# Side-chain replacements in a minibinder for a bacterial chemotaxis receptor

The target is methyl-accepting chemotaxis protein/methyl-accepting chemotaxis protein-2, aspartate sensor receptor, from Brevibacillus centrosporus.

Target sequence: MKNDMDELFSQIGAMLHAGSQMEQVTKTGYQHIDDLNALITRFATTYTGLDQRMTGLRDQSNSIGRAVMLIQSIAKQTKLLAMNAAIEAARAGASGRGFAVVADEVTKLATESEQATIEITKMMEGVQKETLQVTEERAKRGNSSSKA

Starting binder sequence: QSKISKRKLTLEERIIKKYFRADAARVAKRAGGKRGAIDFLEGLAPQLEKNSNDEDTKTIVEIIEDVIEELES

In silico complex, binder last:
């Protein structure tokens, strides 16, 4: 009878100690949950900021593309204007020789400008492709690739 | 004209203006000095207007006129 009572009190003591340990583990667990919530909030803020920057980059890329297309059109018209001026200079003979030299230089400038705009257009297509890939990578992962 | 020189330019307009400044500088160096560059730009503006009268062309002509004004100052 006394031995049974002593074993019961020992078991109660062990249960109280286990309960205290569980309480400590629970408090640590809540701390980890709070830390995870803070990280999730920080990632959400970072993704919002990234989305805004990607939209701005897309807008700037479109503006550059429009300007380059207009410059290409201008260069083509400048070349035609210069070619017509060269023809008129040739028809004028000796009195048109100075105009012919200027017309030839403007034709060269227009040709170089046209070639440059073609190369810039290719680069802008690459920028737009890379911008789209970044947007798709962000959506595909749903979070930062780092779990930090 | 004076309106475009006073207002903030878009990125597109800044790129186009830089293009005309570069073209003018090259013509000035190689073909007729500052006067040659002005004559080039003055000849180009009416040709662009002849081919189109949309809002893009009007803006481009205003930019050309602004570059001419810079060369004359």
């Amino acid at each position: 009878m006394k031995n049974d009572m002593d074993e019961l009190f020992s078991q109660i003591g062990a249960m109280l100690h286990a309960g205290s340990q569980m309480e400590q583990v629970t408090k640590t667990g809540y701390q980890h949950i709070d830390d995870l919530n803070a990280l999730i909030t920080r990632f959400a803020t970072t993704y919002t900021g990234l989305d805004q920057r990607m939209t701005g980059l897309r807008d700037q890329s479109n503006s550059i593309g429009r300007a380059v297309m207009l410059i290409q059109s201008i260069a083509k018209q400048t070349k035609l204007l210069a070619m017509n001026a060269a023809i008129e200079a040739a028809r004028a003979g000796a009195s048109g020789r100075g105009f012919a030299v200027v017309a030839d230089e403007v034709t060269k400038l227009a040709t170089e400008s046209e070639q440059a705009t073609i190369e810039i257009t290719k680069m802008m297509e690459g920028v737009q492709k890379e911008t789209l890939q970044v947007t798709e990578e962000r959506a595909k992962r749903g979070n930062s690739s780092s779990k930090a | 004209q004076s309106k475009i020189s006073k207002r903030k330019l878009t990125l597109e307009e800044r790129i186009i203006k830089k293009y005309f400044r570069a073209d003018a500088a090259r013509v000035a160096k190689r073909a007729g000095g500052k006067r040659g560059a002005i004559d080039f730009l003055e000849g180009l503006a009416p040709q662009l207007e002849k081919n189109s009268n949309d809002e893009d062309t009007k803006t481009i002509v205003e930019i050309i006129e602004d570059v001419i004004e810079e060369l004359e100052s």

All structures and binding outcomes here are predictions from modeled complexes, not measurements.

## Step 1: Tyr19→Phe

Tyr19, in the binder's first helix, rests against the target's Ile71 and Ser113. With Phe there, predicted affinity falls sharply relative to the starting design, which remains the reference (the best design so far). The variant has no reliable modeled placement. Phe lacks only the hydroxyl, so that group probably matters near the polar target Ser113.

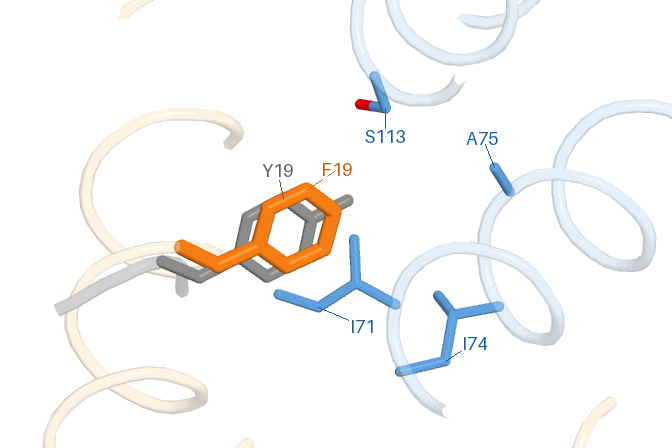
Binder Tyr19→Phe near target Ile71, Ile74, Ala75 and Ser113, with the old side chain gray, the new one orange and target residues blue. The close-ups each come from a single predicted structure, whose polar contacts are dashed; the text counts only contacts that most of the models share.

## Step 2: Phe40→Asn

The binder's second helix presses Phe40 against target Thr78 and Val106. Asn is predicted to bind far worse and is dropped. The complex cannot be modeled with confidence, perhaps because a small polar amide leaves this largely nonpolar patch uncovered.

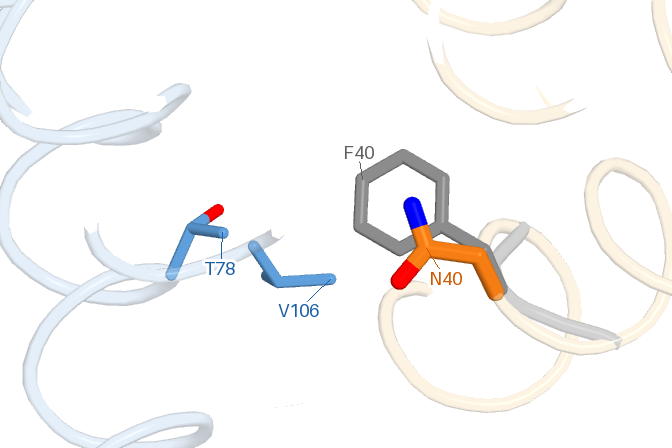
Binder Phe40→Asn, overlaid on the earlier design's pose, beside target Thr78 and Val106.

## Step 3: Leu11→Ile and Tyr19→Arg

In the first helix, binder Leu11 meets target Gln60 and Ser63, while Tyr19 meets target Ile71 and Ser113. The pair is predicted to diminish binding greatly and is discarded. No dependable pose emerges. A charge beside target Ile71 could be costly, as could branching near the backbone at binder position 11.

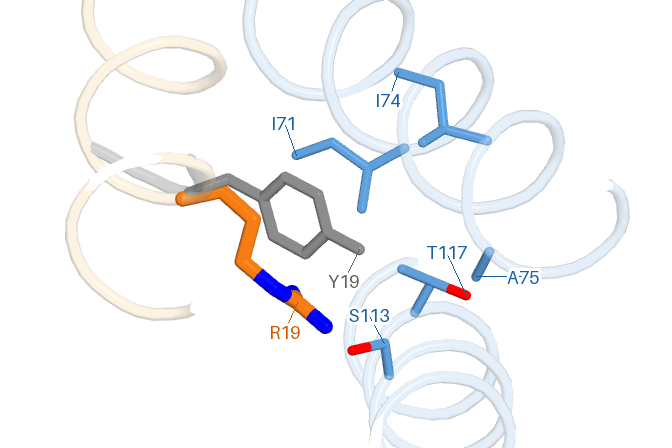
Binder Tyr19→Arg, overlaid on the earlier design's pose, near target Ile71, Ile74, Ala75, Ser113 and Thr117.

## Step 4: Asp23→Tyr and Phe40→Ser

Binder Asp23, in the first helix, lies against target Leu109, and Phe40 covers target Thr78 and Val106. Predicted affinity is essentially unchanged, so the reference stays. Tyr23 now reaches target Val106 as well as Leu109, while Ser40 touches target Phe99. The new ring may compensate for the lost one by covering Val106 from another helix.

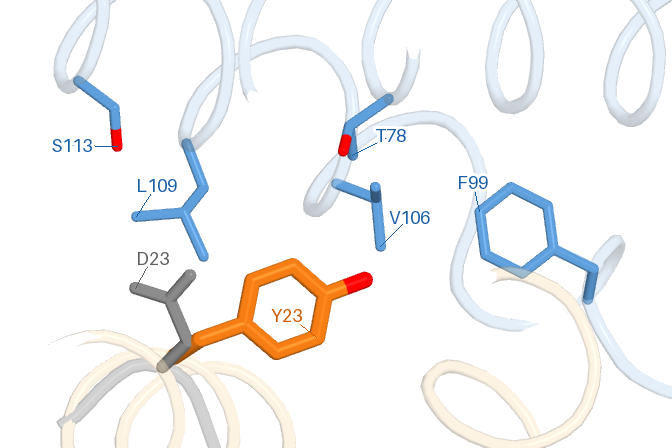
Binder Asp23→Tyr with target Thr78, Phe99, Val106, Leu109 and Ser113.

## Step 5: Asn51→Val

Asn51, in the binder's second helix, contacts and hydrogen-bonds to target Gln77. Predicted affinity drops steeply with Val, which is not kept. The binder's position becomes uncertain. Val's side chain cannot hydrogen-bond, so losing the pairing between amides is a plausible cause.

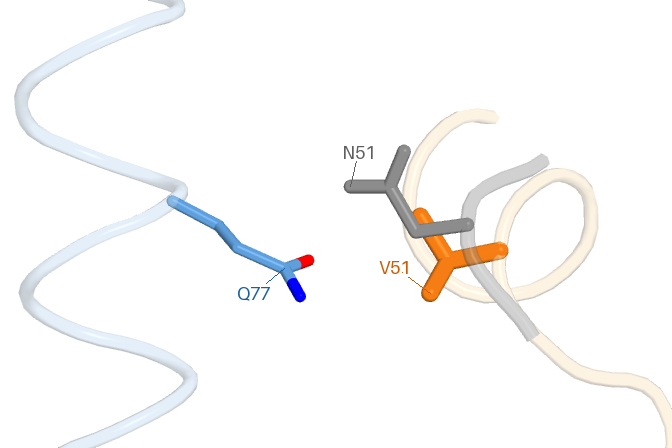
Binder Asn51→Val beside target Gln77.

## Step 6: Arg30→Asn

From the binder's first helix, Arg30 lies against target Glu105 and forms a salt bridge with it. This variant is predicted to bind much worse, leaving the reference in place. Modeling yields no trustworthy arrangement. Neutral Asn gives up the charge pairing, which this particular design may depend on.

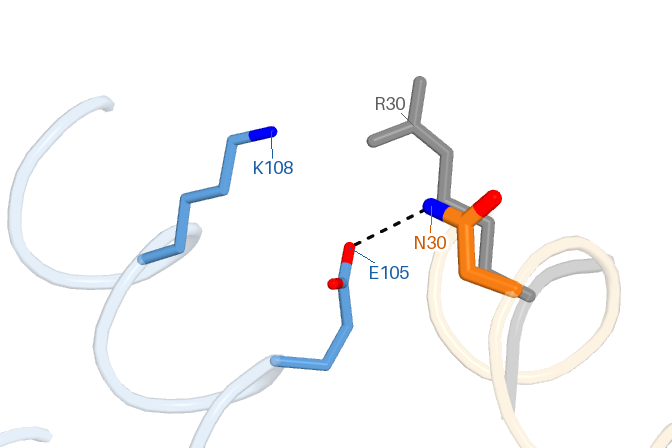
Binder Arg30→Asn near target Glu105 and Lys108.

## Step 7: Asp23→Asn and Gly43→Ala

Binder Asp23 rests on target Leu109, and Gly43, in the second helix, only grazes target Leu81. Together the replacements are predicted to boost binding, and both enter the reference. Asn23 still touches Leu109, Ala43 settles against Leu81, and binder Asp56 gains contact with target Leu70. Removing a charge beside leucine may help, as may Ala's methyl group and preference for helices, but neither replacement can be credited alone.

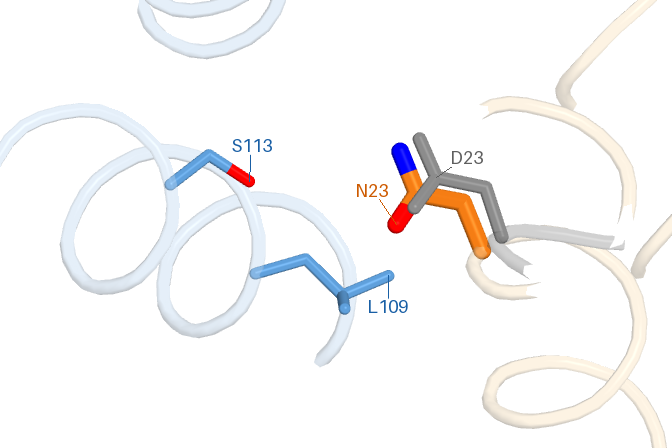
Binder Asp23→Asn beside target Leu109 and Ser113.

## Step 8: Arg30→Asn

Binder Arg30 still forms its salt bridge with target Glu105, now in a reference carrying Asn23 and Ala43. Predicted affinity rises, and Asn30 is carried forward. It lies against Glu105 and hydrogen-bonds to it. The contacts do not explain the reversal from step 6, though the improved reference may hold its position well enough for a short polar partner to suffice.

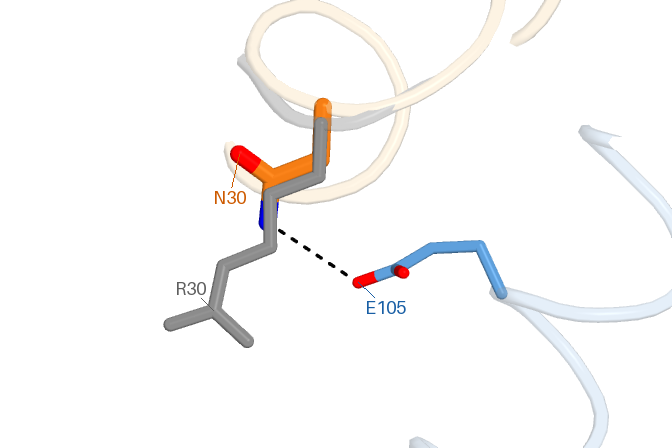
Binder Arg30→Asn beside target Glu105.

## Step 9: Glu12→Arg

Glu12, in the binder's first helix, forms a salt bridge with target Arg66 and touches Ala67. Reversing its charge is predicted to diminish binding, so Glu stays. Arg12 contacts both target residues but brings positive charges together, and binder Ile60 loses contact with target Leu70. Repulsion in place of attraction is the likely cause.

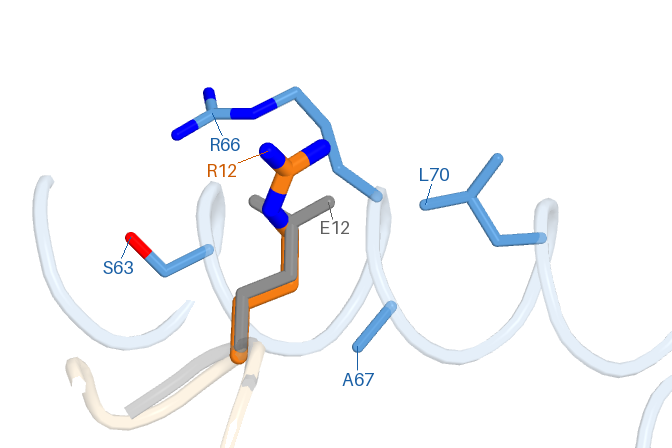
Binder Glu12→Arg among target Ser63, Arg66, Ala67 and Leu70.

## Step 10: Phe40→Ser

Binder Phe40 again covers target Thr78 and Val106. With Ser, predicted affinity falls a long way, and the reference stands. Ser40 merely brushes target Val102 and Val106. This supports the idea that binder Tyr23 compensated in step 4, although the two backgrounds also differ elsewhere.

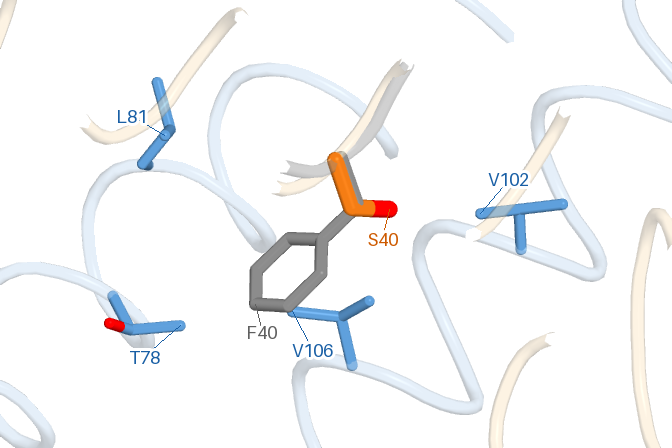
Binder Phe40→Ser near target Thr78, Leu81, Val102 and Val106.

## Step 11: Leu11→Val and Phe20→Gly

Binder Leu11 contacts target Gln60 and Ser63, and Phe20, also in the first helix, leans on target Ile74. The combination is predicted to bind far worse and is set aside. No convincing complex is obtained. Both replacements remove nonpolar bulk and Gly can loosen a helix, but their effects cannot be separated.

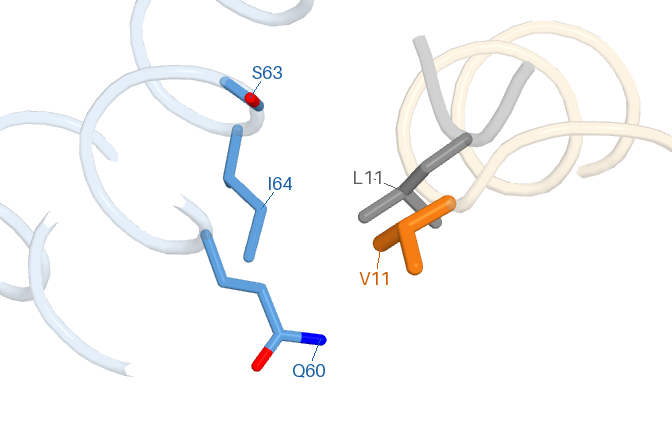
Binder Leu11→Val beside target Gln60, Ser63 and Ile64.

## Step 12: Leu48→Thr

Leu48, in the binder's second helix, sits against target Gln77. Thr is predicted to diminish binding severely and is not retained. It hydrogen-bonds to Gln77 but loses the close packing. The new bond apparently cannot repay the loss of Leu's larger nonpolar surface.

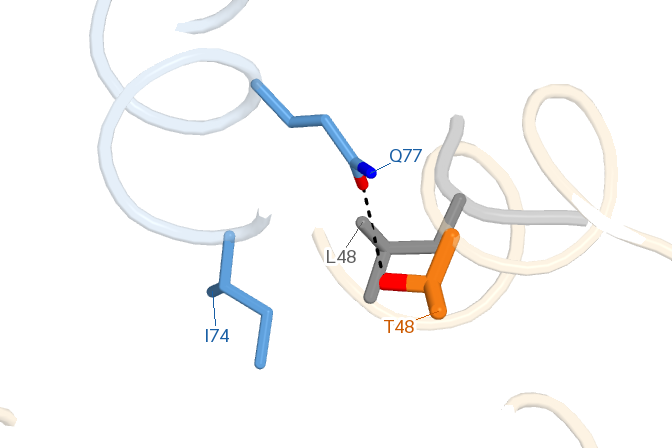
Binder Leu48→Thr near target Ile74 and Gln77.

## Step 13: Val27→His and Ile60→Arg

Binder Val27, in the first helix, skims target Val102, Glu105, Val106 and Leu109. Ile60, in the third, nestles against target Leu70 and Ile74. Predicted affinity plunges, and neither replacement is kept. The docking is unreliable. His may crowd its neighbors, or Arg may bury a charge among nonpolar side chains.

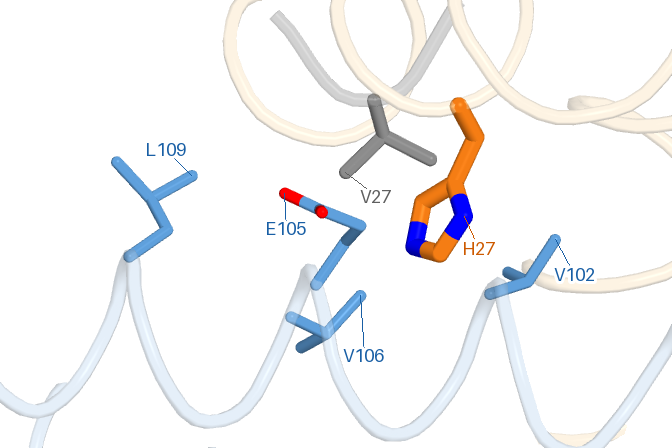
Binder Val27→His among target Val102, Glu105, Val106 and Leu109.

## Step 14: Phe40→Leu

The reference still sets binder Phe40 against target Thr78 and Val106. The Leu variant is predicted to bind much worse, so Phe remains. Leu40 keeps the Val106 contact but loses Thr78. Being nonpolar seems insufficient here without a ring's breadth and reach.

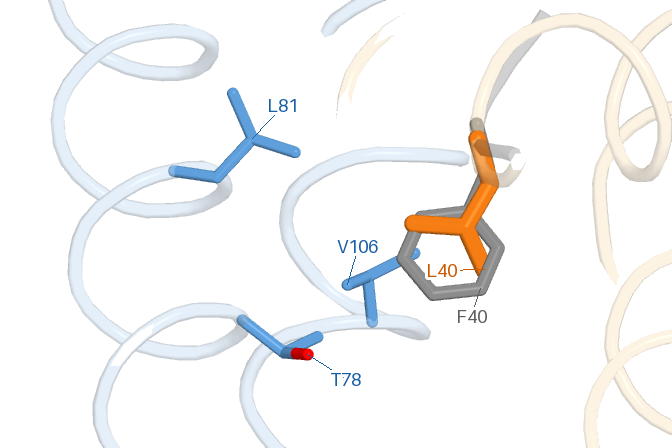
Binder Phe40→Leu near target Thr78, Leu81 and Val106.

## Step 15: Tyr19→His and Val27→Ala

In this reference, binder Tyr19 contacts target Ile71 and Ser113, hydrogen-bonding to the latter. Binder Val27 lightly touches target Val102, Glu105, Val106 and Leu109. A large fall in predicted affinity follows, and the pair is dropped. The pose is left unresolved. His may be too short to replace Tyr's hydroxyl, though Ala27 could also leave a gap.

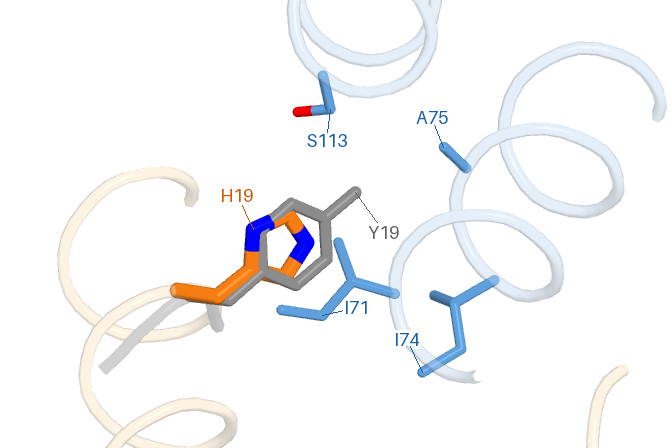
Binder Tyr19→His near target Ile71, Ile74, Ala75 and Ser113.

## Step 16: Ile15→Pro

Ile15, in the binder's first helix, fits against target Ile64 and Ala67. Pro is predicted to diminish binding drastically, and the reference is unchanged. No credible placement is found. Pro lacks the backbone NH needed for helical hydrogen bonding, so it probably distorts this helix as well as weakening the nonpolar contact.

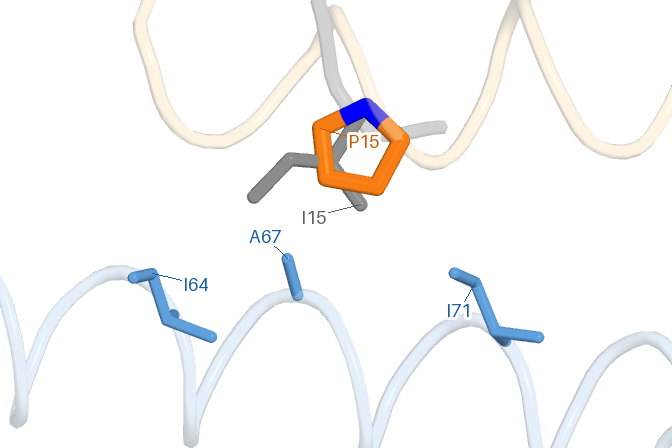
Binder Ile15→Pro beside target Ile64, Ala67 and Ile71.

## Step 17: Phe20→Leu

Binder Phe20 rests against target Ile74. With Leu, the design is predicted to bind better and becomes the reference. Leu20 itself hardly reaches Ile74, but binder Tyr19 now contacts that residue, and binder Gln47 meets target Gln77. The smaller side chain may let its neighbors settle closer.

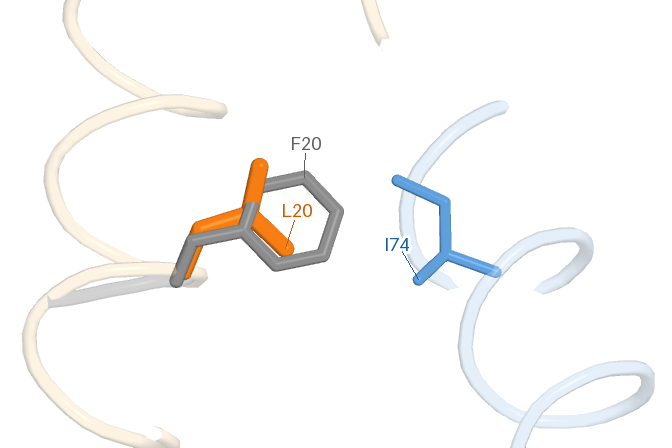
Binder Phe20→Leu beside target Ile74.

## The resulting design and what the target favors

The best design carries Phe20→Leu, Asp23→Asn, Arg30→Asn and Gly43→Ala, and is predicted to bind far better than the start, with a confidently modeled interface.

Final binder sequence: QSKISKRKLTLEERIIKKYLRANAARVAKNAGGKRGAIDFLEALAPQLEKNSNDEDTKTIVEIIEDVIEELES

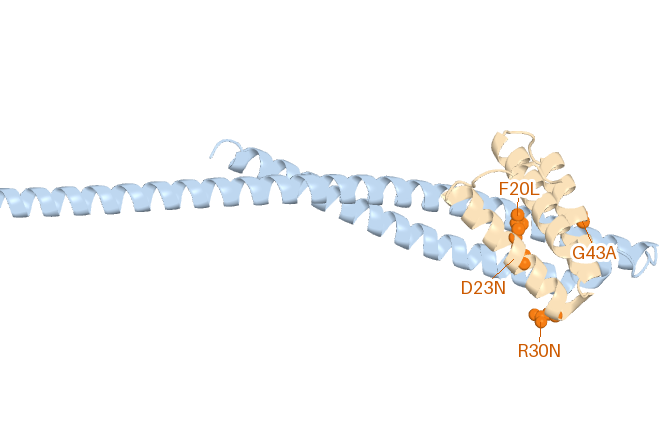
The final complex, with the target pale blue, the binder pale orange and side chains that differ from the start as orange spheres.

The predictions favor broad nonpolar coverage of the target's helices. On the binder, that means Phe40 over target Thr78 and Val106, Leu48 against target Ile74 and Gln77, and Tyr19 against target Ile71 and Ile74, hydrogen-bonding to Ser113. Binder Leu11, Ile15, Val27 and Ile60 appear worth keeping, though they were changed only in pairs or to proline. Leu is preferred to Phe at binder position 20, and neutral Asn23 and small Ala43 are favored together, facing target Leu109 and Leu81.

Polar target residues call for matched partners. Target Arg66 pairs with binder Glu12 and Asp56, and target Gln77 hydrogen-bonds to binder Gln47 and Asn51. Binder Arg26 forms salt bridges with target Glu105 and Glu112. Binder Asn30 also suits Glu105, but was favored only with Asn23 and Ala43 present.

The predictions argue against a positive charge facing target Arg66, proline within the binder's first helix, and removing the hydrogen-bonding groups of binder Tyr19 or Asn51. They also disfavor shrinking binder Leu48, or shrinking Phe40 unless another large side chain covers target Val106.